The starting design is a 64-residue minibinder that rests two helices against ribonuclease H, an enzyme that cleaves the RNA strand of RNA-DNA hybrids.

Target sequence: MDKITVYTDGSALSNGRPGSGCGWACKLMYKGQARMKSGGAIGETNNRMEMQAVLEAMKSITDKTIPVEVYSDSNYVVETMNGHFAMKKNRDLWRKLMRERQKFTSIRFIWVKGHDKNQHNNDVDRQAVAESRKILEAQENGQV

Starting binder: MDYENEDNDPYNIDGLSDEIKRMAYEMYLQGRRSRGEKELTFEEYLKHFKGFVVEFKEIYEAAQ

Predicted structure:
């Protein structure tokens, strides 16, 4: 079955403290091809970076009729997307996520154990951390 | 106060459309089916996950 497989992760060095270096990453795989996307942010939480990674992955998929499986080690993201957790916080991002999700014919959210032997999960973790450290280094160097 | 007492549950789904309830339930089913896990019935799901359903309605309508 031809499906898009997505791995996502987020990183926040000081978990929401003002000025904190943060990063997100996603890896998309389809028909033997792989693509990594990532970005940085300031002053965000781990949960919001995990959500951002999913959002960016969903936005990057042009053909919404292809079945998608999203793998995340975030219980917060997976349980909420699977209809269990109430969306009391981060409602601005939940609106964007639900707007994008509704465009998909079939999208599933699957929990994976973090920091385990899964190469793809480790790849996105490493990239998200790298993005957050890039922000930290810019701050320490006095960048404006 | 008993957290399982439905008379004190802050979430009420009785006024929500069947469409919203079915959409929430479909999201739940997609998660369960992806792992081959036991599925609650529609009625059982709505009984146990009212918080998601109420918040989903508000999020979905704001996203339109």

The structures and the effect of every swap are inferred from computed models, not measured.

On the binder's first helix, M27 lies against target M98 and R101, Y28 meets target H84, Q30 hydrogen-bonds to target R101, and S34 touches a target strand at R108 and I110. On the second helix, Y45, F49, F52 and F56 line the target loop from G83 to M87, while I59 sits between that loop and a target helix. Binder E55 and E58 form salt bridges with target R91, and the binder's C-terminus reaches target R99 and Q102.

## Mutant 1: positions 11 and 59

Y11->Q + I59->W is a far poorer predicted binder than the starting design. Before the swaps, binder Y11 hydrogen-bonds to target K88, and I59 nestles among target M87, R91, W94, R95 and M98. The mutant cannot be placed reliably, so its contacts are unknown. Tryptophan may be too bulky for that site, but losing the tyrosine could also matter. The starting design remains the current lead.

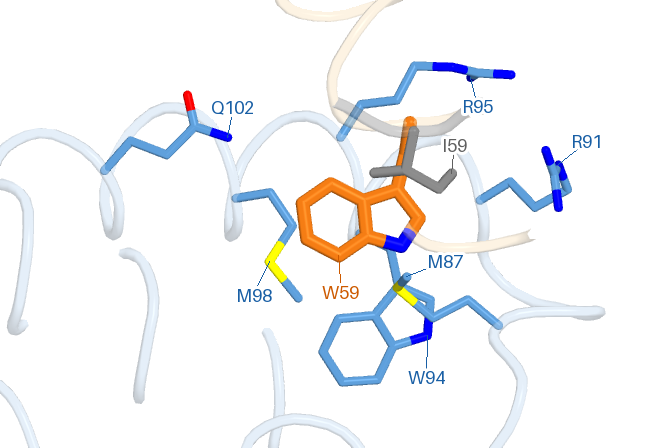
I59->W, with the mutant laid onto the earlier pose, showing the old side chain in gray, the new one in orange and target M87, R91, W94, R95 and M98 in blue. Each close-up shows one of several predicted models, with close polar atoms joined by dashes; only those that persist from model to model count as bonds in the text.

## Mutant 2: positions 30 and 64

With Q30->V + Q64->T, the modelled interface deteriorates sharply, and neither swap is kept. Binder Q30 and Q64 hydrogen-bond to target R101 and Q102, respectively. Valine has no polar group and threonine has less reach, so both bonds are plausibly at risk, although there is no dependable pose to confirm this.

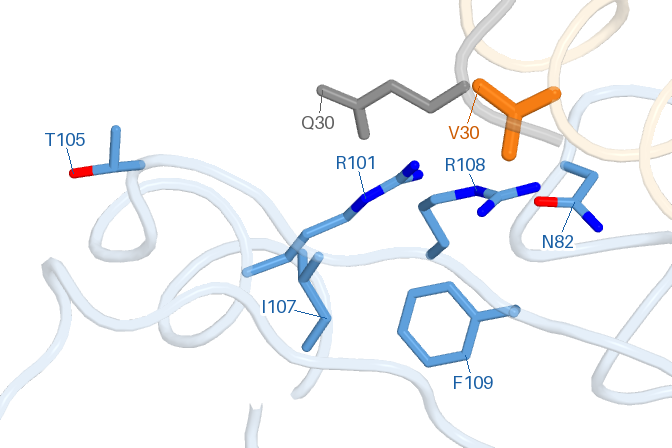
Q30->V near target N82, R101, I107 and F109.

## Mutant 3: position 55

E55->D is predicted to boost binding. Binder E55 touches target A86 and M87 and pairs with target R91. Aspartate gives up A86 but keeps the others, adding a hydrogen bond to the backbone of target M87 and a salt bridge with target K88. The shorter side chain appears to hold the same negative charge where the loop backbone and both basic residues can share it. This mutant becomes the current lead.

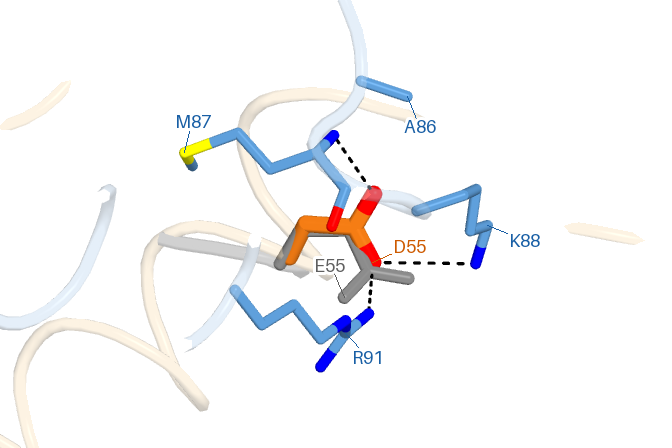
E55->D beside target A86, M87, K88 and R91.

## Mutant 4: positions 52 and 56

F52->W + F56->M is computed to be strongly unfavorable. In the current lead, binder F52 fits against target T80, G83, F85 and M87, and F56 leans on target M98. No trustworthy arrangement emerges for the mutant. A larger ring may crowd the loop, or flexible methionine may substitute poorly for a flat ring. Both phenylalanines stay.

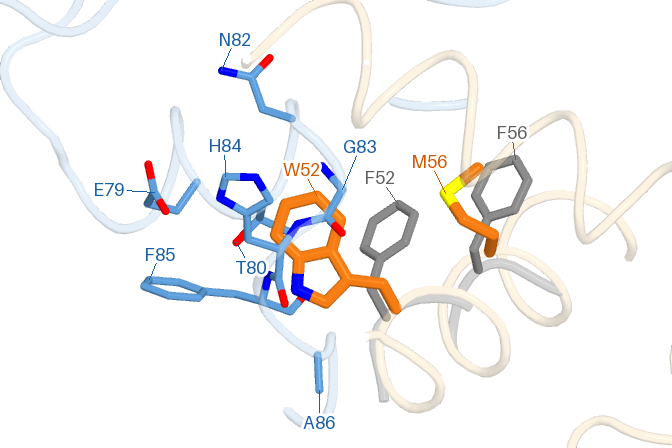
F52->W + F56->M, with the mutant laid onto the earlier pose, near target T80, G83, H84 and F85.

## Mutant 5: positions 4 and 28

The modelled interface improves with E4->P + Y28->H. Where binder Y28 simply rests against target H84, histidine hydrogen-bonds to it, and its backbone bonds to that of target N82. Binder F52 also gains contact with target H84 and M98. Position 4 has no lasting target contact in either form, so the compact polar ring at 28 is the likelier cause, though it is not tested alone. Both swaps enter the current lead.

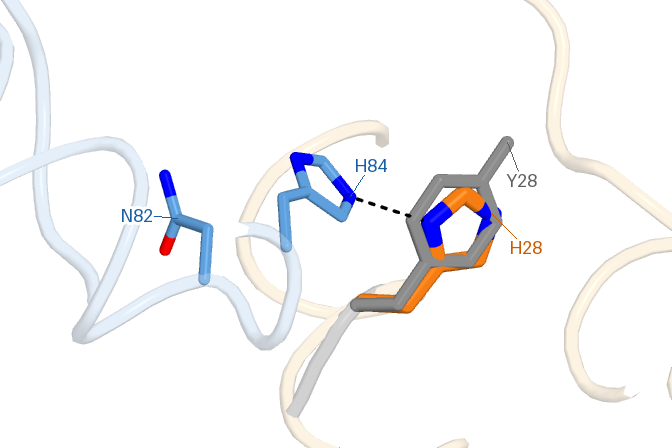
Y28->H with target N82 and H84.

## Mutant 6: positions 27 and 59

M27->Q + I59->W is predicted to bind much more weakly and is set aside. Binder M27 lies against target M81, M98 and R101, and I59 fills the neighboring site by target W94. The mutant's placement is too uncertain to read. A second large loss involving W59 strengthens the suspicion of crowding, but a polar amide at the largely hydrophobic site of M27 could be costly too.

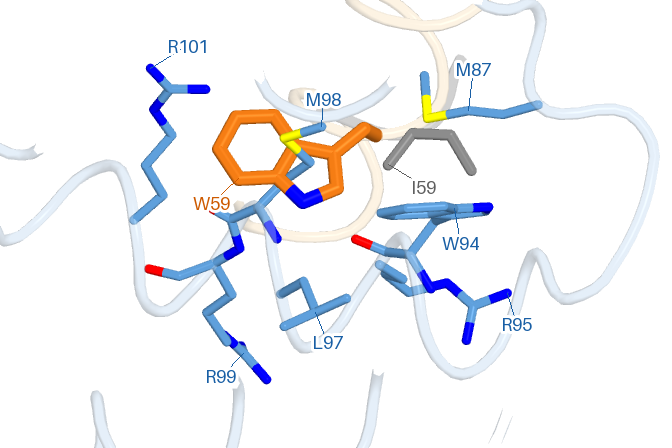
I59->W, with the mutant laid onto the earlier pose, among target M87, W94, R95 and M98.

## Mutant 7: positions 34 and 35

S34->A + R35->Q is a better predicted binder. Alanine preserves the serine's contacts with target R108 and I110. Binder R35 only grazes target I110 and W111, whereas glutamine settles against I110 and hydrogen-bonds to the W111 backbone. A neutral amide suits an exposed strand backbone, and alanine generally stabilizes helices, so either swap may contribute. The current lead takes on both.

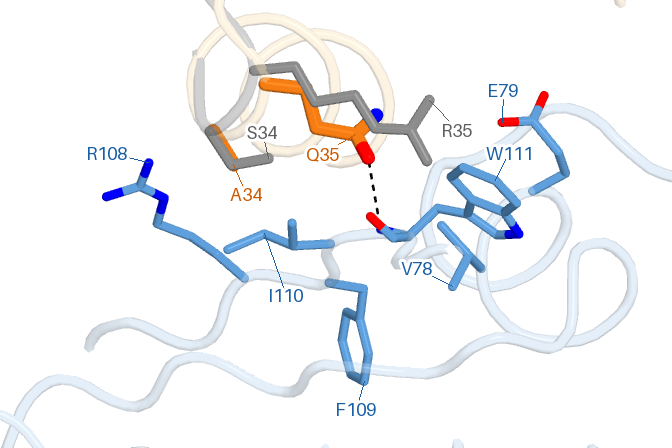
S34->A + R35->Q along target R108, F109, I110 and W111.

## Mutant 8: position 59

I59->V leaves predicted binding about the same. Though smaller, valine still reaches target M87, R91, W94, R95 and M98. Nearby, binder F56 gains target M87 while binder F52 loses target M98. The site seems to accept either branched aliphatic residue, and the current lead keeps I59.

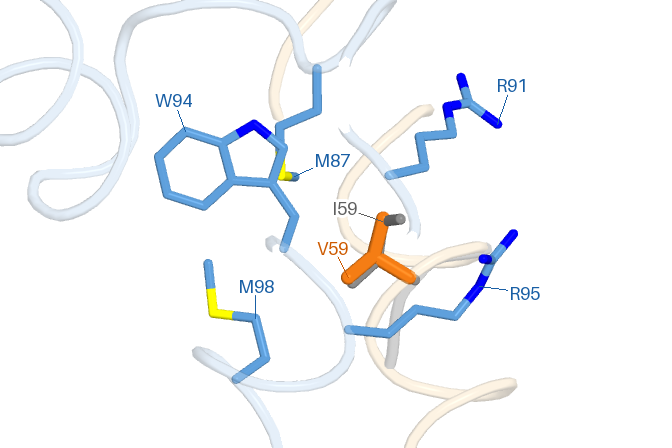
I59->V among target M87, R91, W94, R95 and M98.

## Mutant 9: positions 49 and 59

F49->Y + I59->V is computed to be roughly neutral and is not adopted. Tyrosine meets target H84 as phenylalanine does, and the contacts around binder V59 shift just as in the previous mutant. Both swaps conserve the character of the side chain, which probably explains the tolerance.

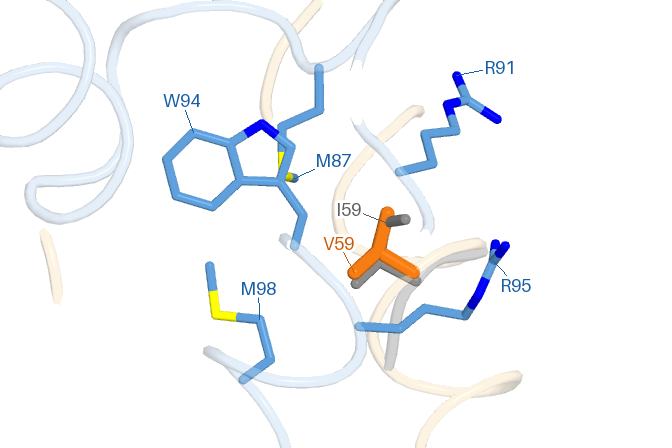
I59->V in the double mutant, with target M87, R91, W94, R95 and M98.

## Mutant 10: positions 2 and 9

D2->N + D9->S makes no appreciable difference to the modelled interface. These binder loop positions have no persistent target partner before or after, so their negative charges appear dispensable. The current lead stands.

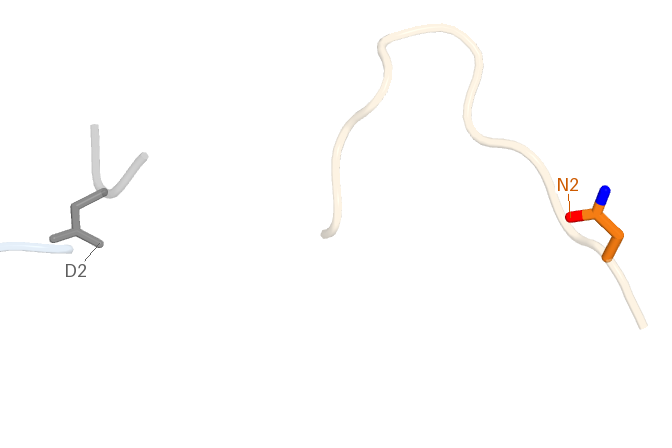
D2->N, with the old binder laid onto the new pose and no target residue close enough to draw.

## Mutant 11: position 49

On its own, F49->Y is predicted to bind about as well as the current lead. Either ring lies against target H84, and the added hydroxyl finds no hydrogen-bond partner on the target. The ring itself seems to supply the contact, and F49 is retained.

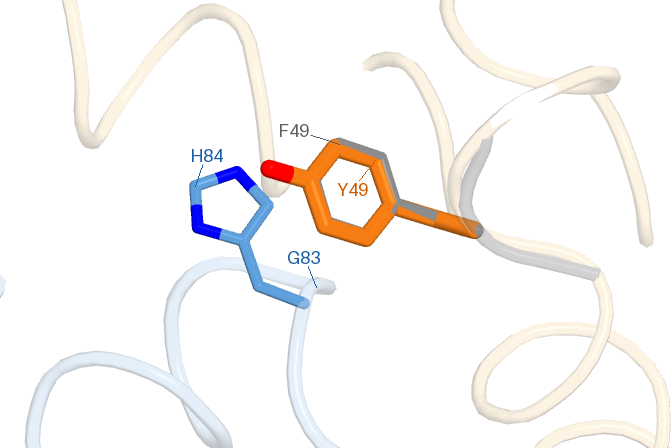
F49->Y beside target G83 and H84.

## Mutant 12: position 3

Predicted binding holds level with Y3->L. Neither residue engages the target consistently from this binder loop, which fits the indifference to an aromatic or aliphatic side chain. The swap is not carried forward.

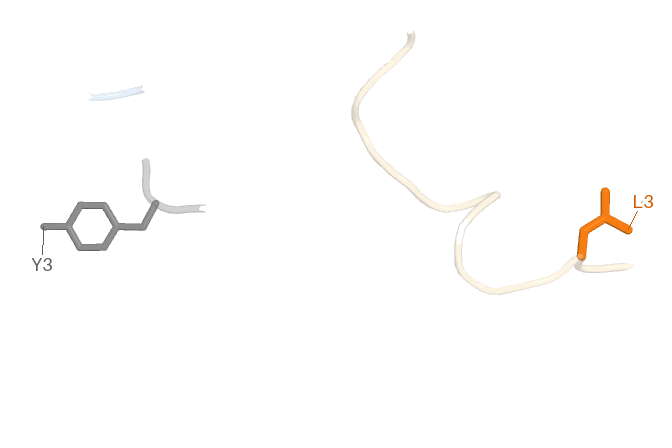
Y3->L, with the old binder laid onto the new pose and no target residue within drawing range.

## Mutant 13: positions 55 and 60

D55->E + Y60->S is predicted to diminish binding. Glutamate still pairs with target R91 but loses the salt bridge to target K88 and the bond to the M87 backbone. Serine drops the tyrosine's faint contact with target Q102, and binder Q64 no longer hydrogen-bonds there. Mutant 3 suggests that reverting position 55 accounts for at least part of the loss, while the share of position 60 is unresolved. The current lead is unchanged.

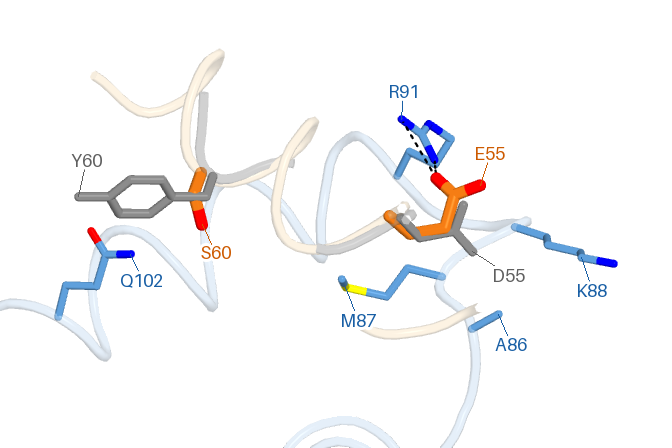
D55->E + Y60->S with target A86, M87, K88, R91 and Q102.

## Mutant 14: positions 13 and 63

I13->V + A63->S is a comparable predicted binder and does not replace the current lead. Binder position 13 has no stable target contact either way. Serine stays against target R99, though without the backbone hydrogen bond that A63 makes. Binder Y60 gains contact with target Q102 while binder M27 loses target M81, changes that may offset each other or matter little.

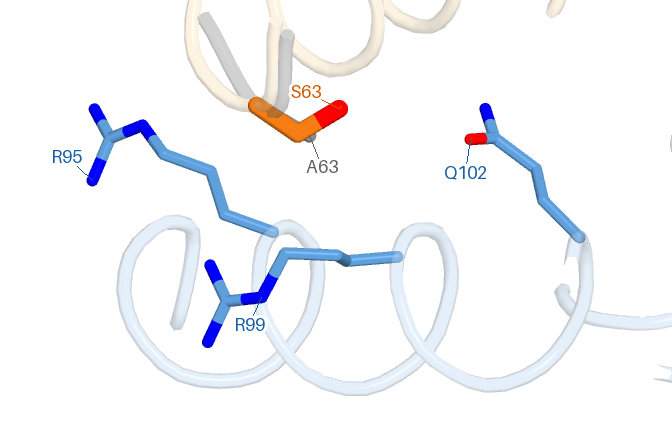
A63->S in the double mutant, near target R95, R99 and Q102.

## Mutant 15: position 63

A63->S alone has essentially no effect on the modelled interface. This time both the contact with target R99 and the backbone hydrogen bond persist. Similar outcomes with and without that bond suggest that it is not decisive. The current lead keeps alanine.

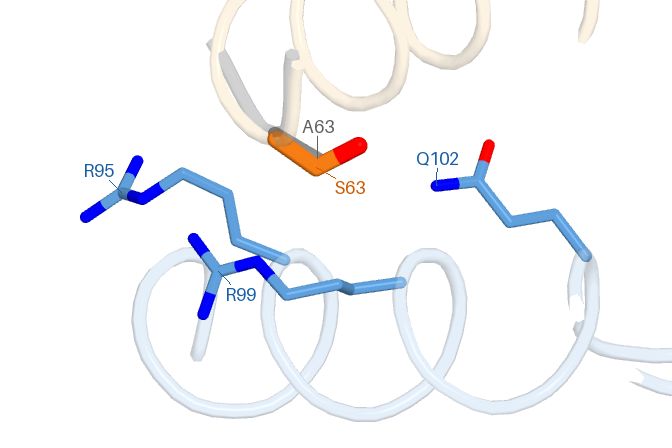
A63->S near target R95, R99 and Q102.

## Mutant 16: positions 52 and 58

F52->V + E58->S is computed to be unfavorable. Valine stays on the target loop and picks up A86, but no longer reaches target T80, M87 or M98. Serine replaces the salt bridge to target R91 with a hydrogen bond. Despite new loop contacts elsewhere, binder M27 loses target M81 and M98, and binder D55 loses its bond to the M87 backbone. Thinner hydrophobic packing and the missing charge are both plausible causes, and neither swap is kept.

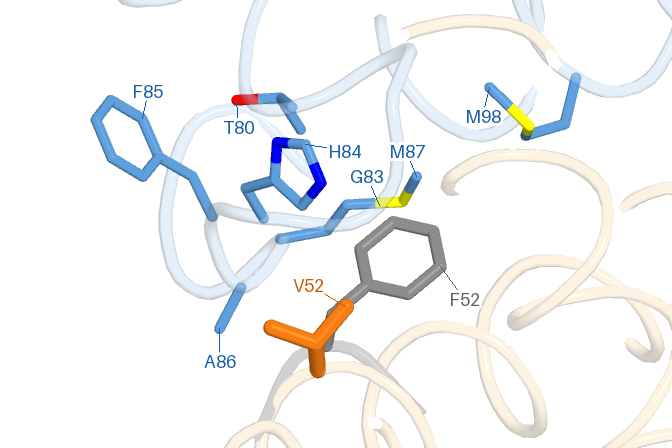
F52->V with target T80, G83, H84, F85, A86, M87 and M98.

## Mutant 17: position 63

With A63->D, predicted binding is about unchanged. Aspartate forms a salt bridge with target R99 and touches target R95, but the backbone hydrogen bond disappears. Binder M27, F52 and I59 also lose contact with target M81, H84 and R91, respectively. The new charge pair may merely balance these losses, and the current lead stays as it is.

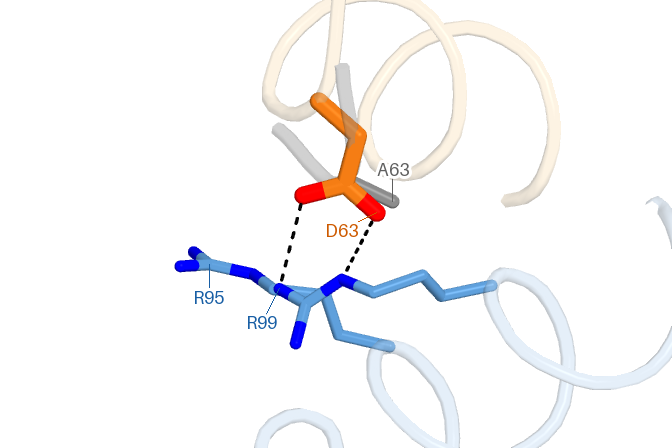
A63->D beside target R95 and R99.

## Mutant 18: position 41

T41->S is computed to be about neutral and is not taken up. The swap removes a methyl group from a binder loop residue that has no sustained contact with the target in either form.

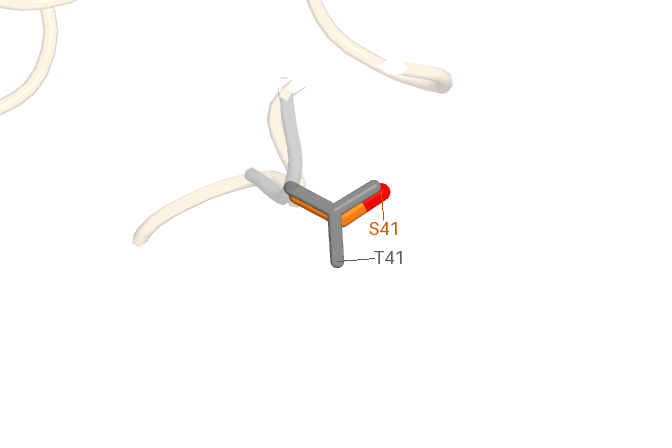
T41->S, with no target residue near enough to draw.

## The resulting design

The best design overall is mutant 7, a far better predicted binder than the start, carrying E4->P + Y28->H + S34->A + R35->Q + E55->D.

Final binder: MDYPNEDNDPYNIDGLSDEIKRMAYEMHLQGRRAQGEKELTFEEYLKHFKGFVVDFKEIYEAAQ

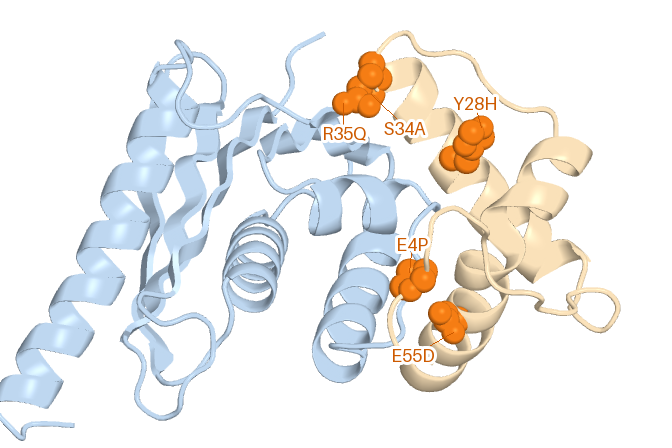
The whole final complex, with the target in pale blue, the binder in pale orange and the side chains that differ from the start as orange spheres.

The predictions favor a hydrophobic center, formed by binder M27, F52, F56 and I59, over target M87, W94, M98 and the adjoining loop. Position 59 accepts isoleucine or valine, and position 49 accepts phenylalanine or tyrosine against target H84.

Around this center, they favor polar side chains of suitable length. The clearest case is aspartate rather than glutamate at 55, joining target K88, R91 and the M87 backbone. Histidine at 28 and glutamine at 35 add hydrogen bonds to target H84 and the W111 backbone, although each is tested only alongside another swap.

The predictions argue against tryptophan at 59, a larger or smaller residue at 52, a polar one at 27, and giving up F56, Q30, E58 or Q64, with the caveat that all of this evidence comes from paired swaps. The changes tried at binder positions 2, 3, 9, 13, 41 and 63 offer no predicted gain, even where a new salt bridge forms.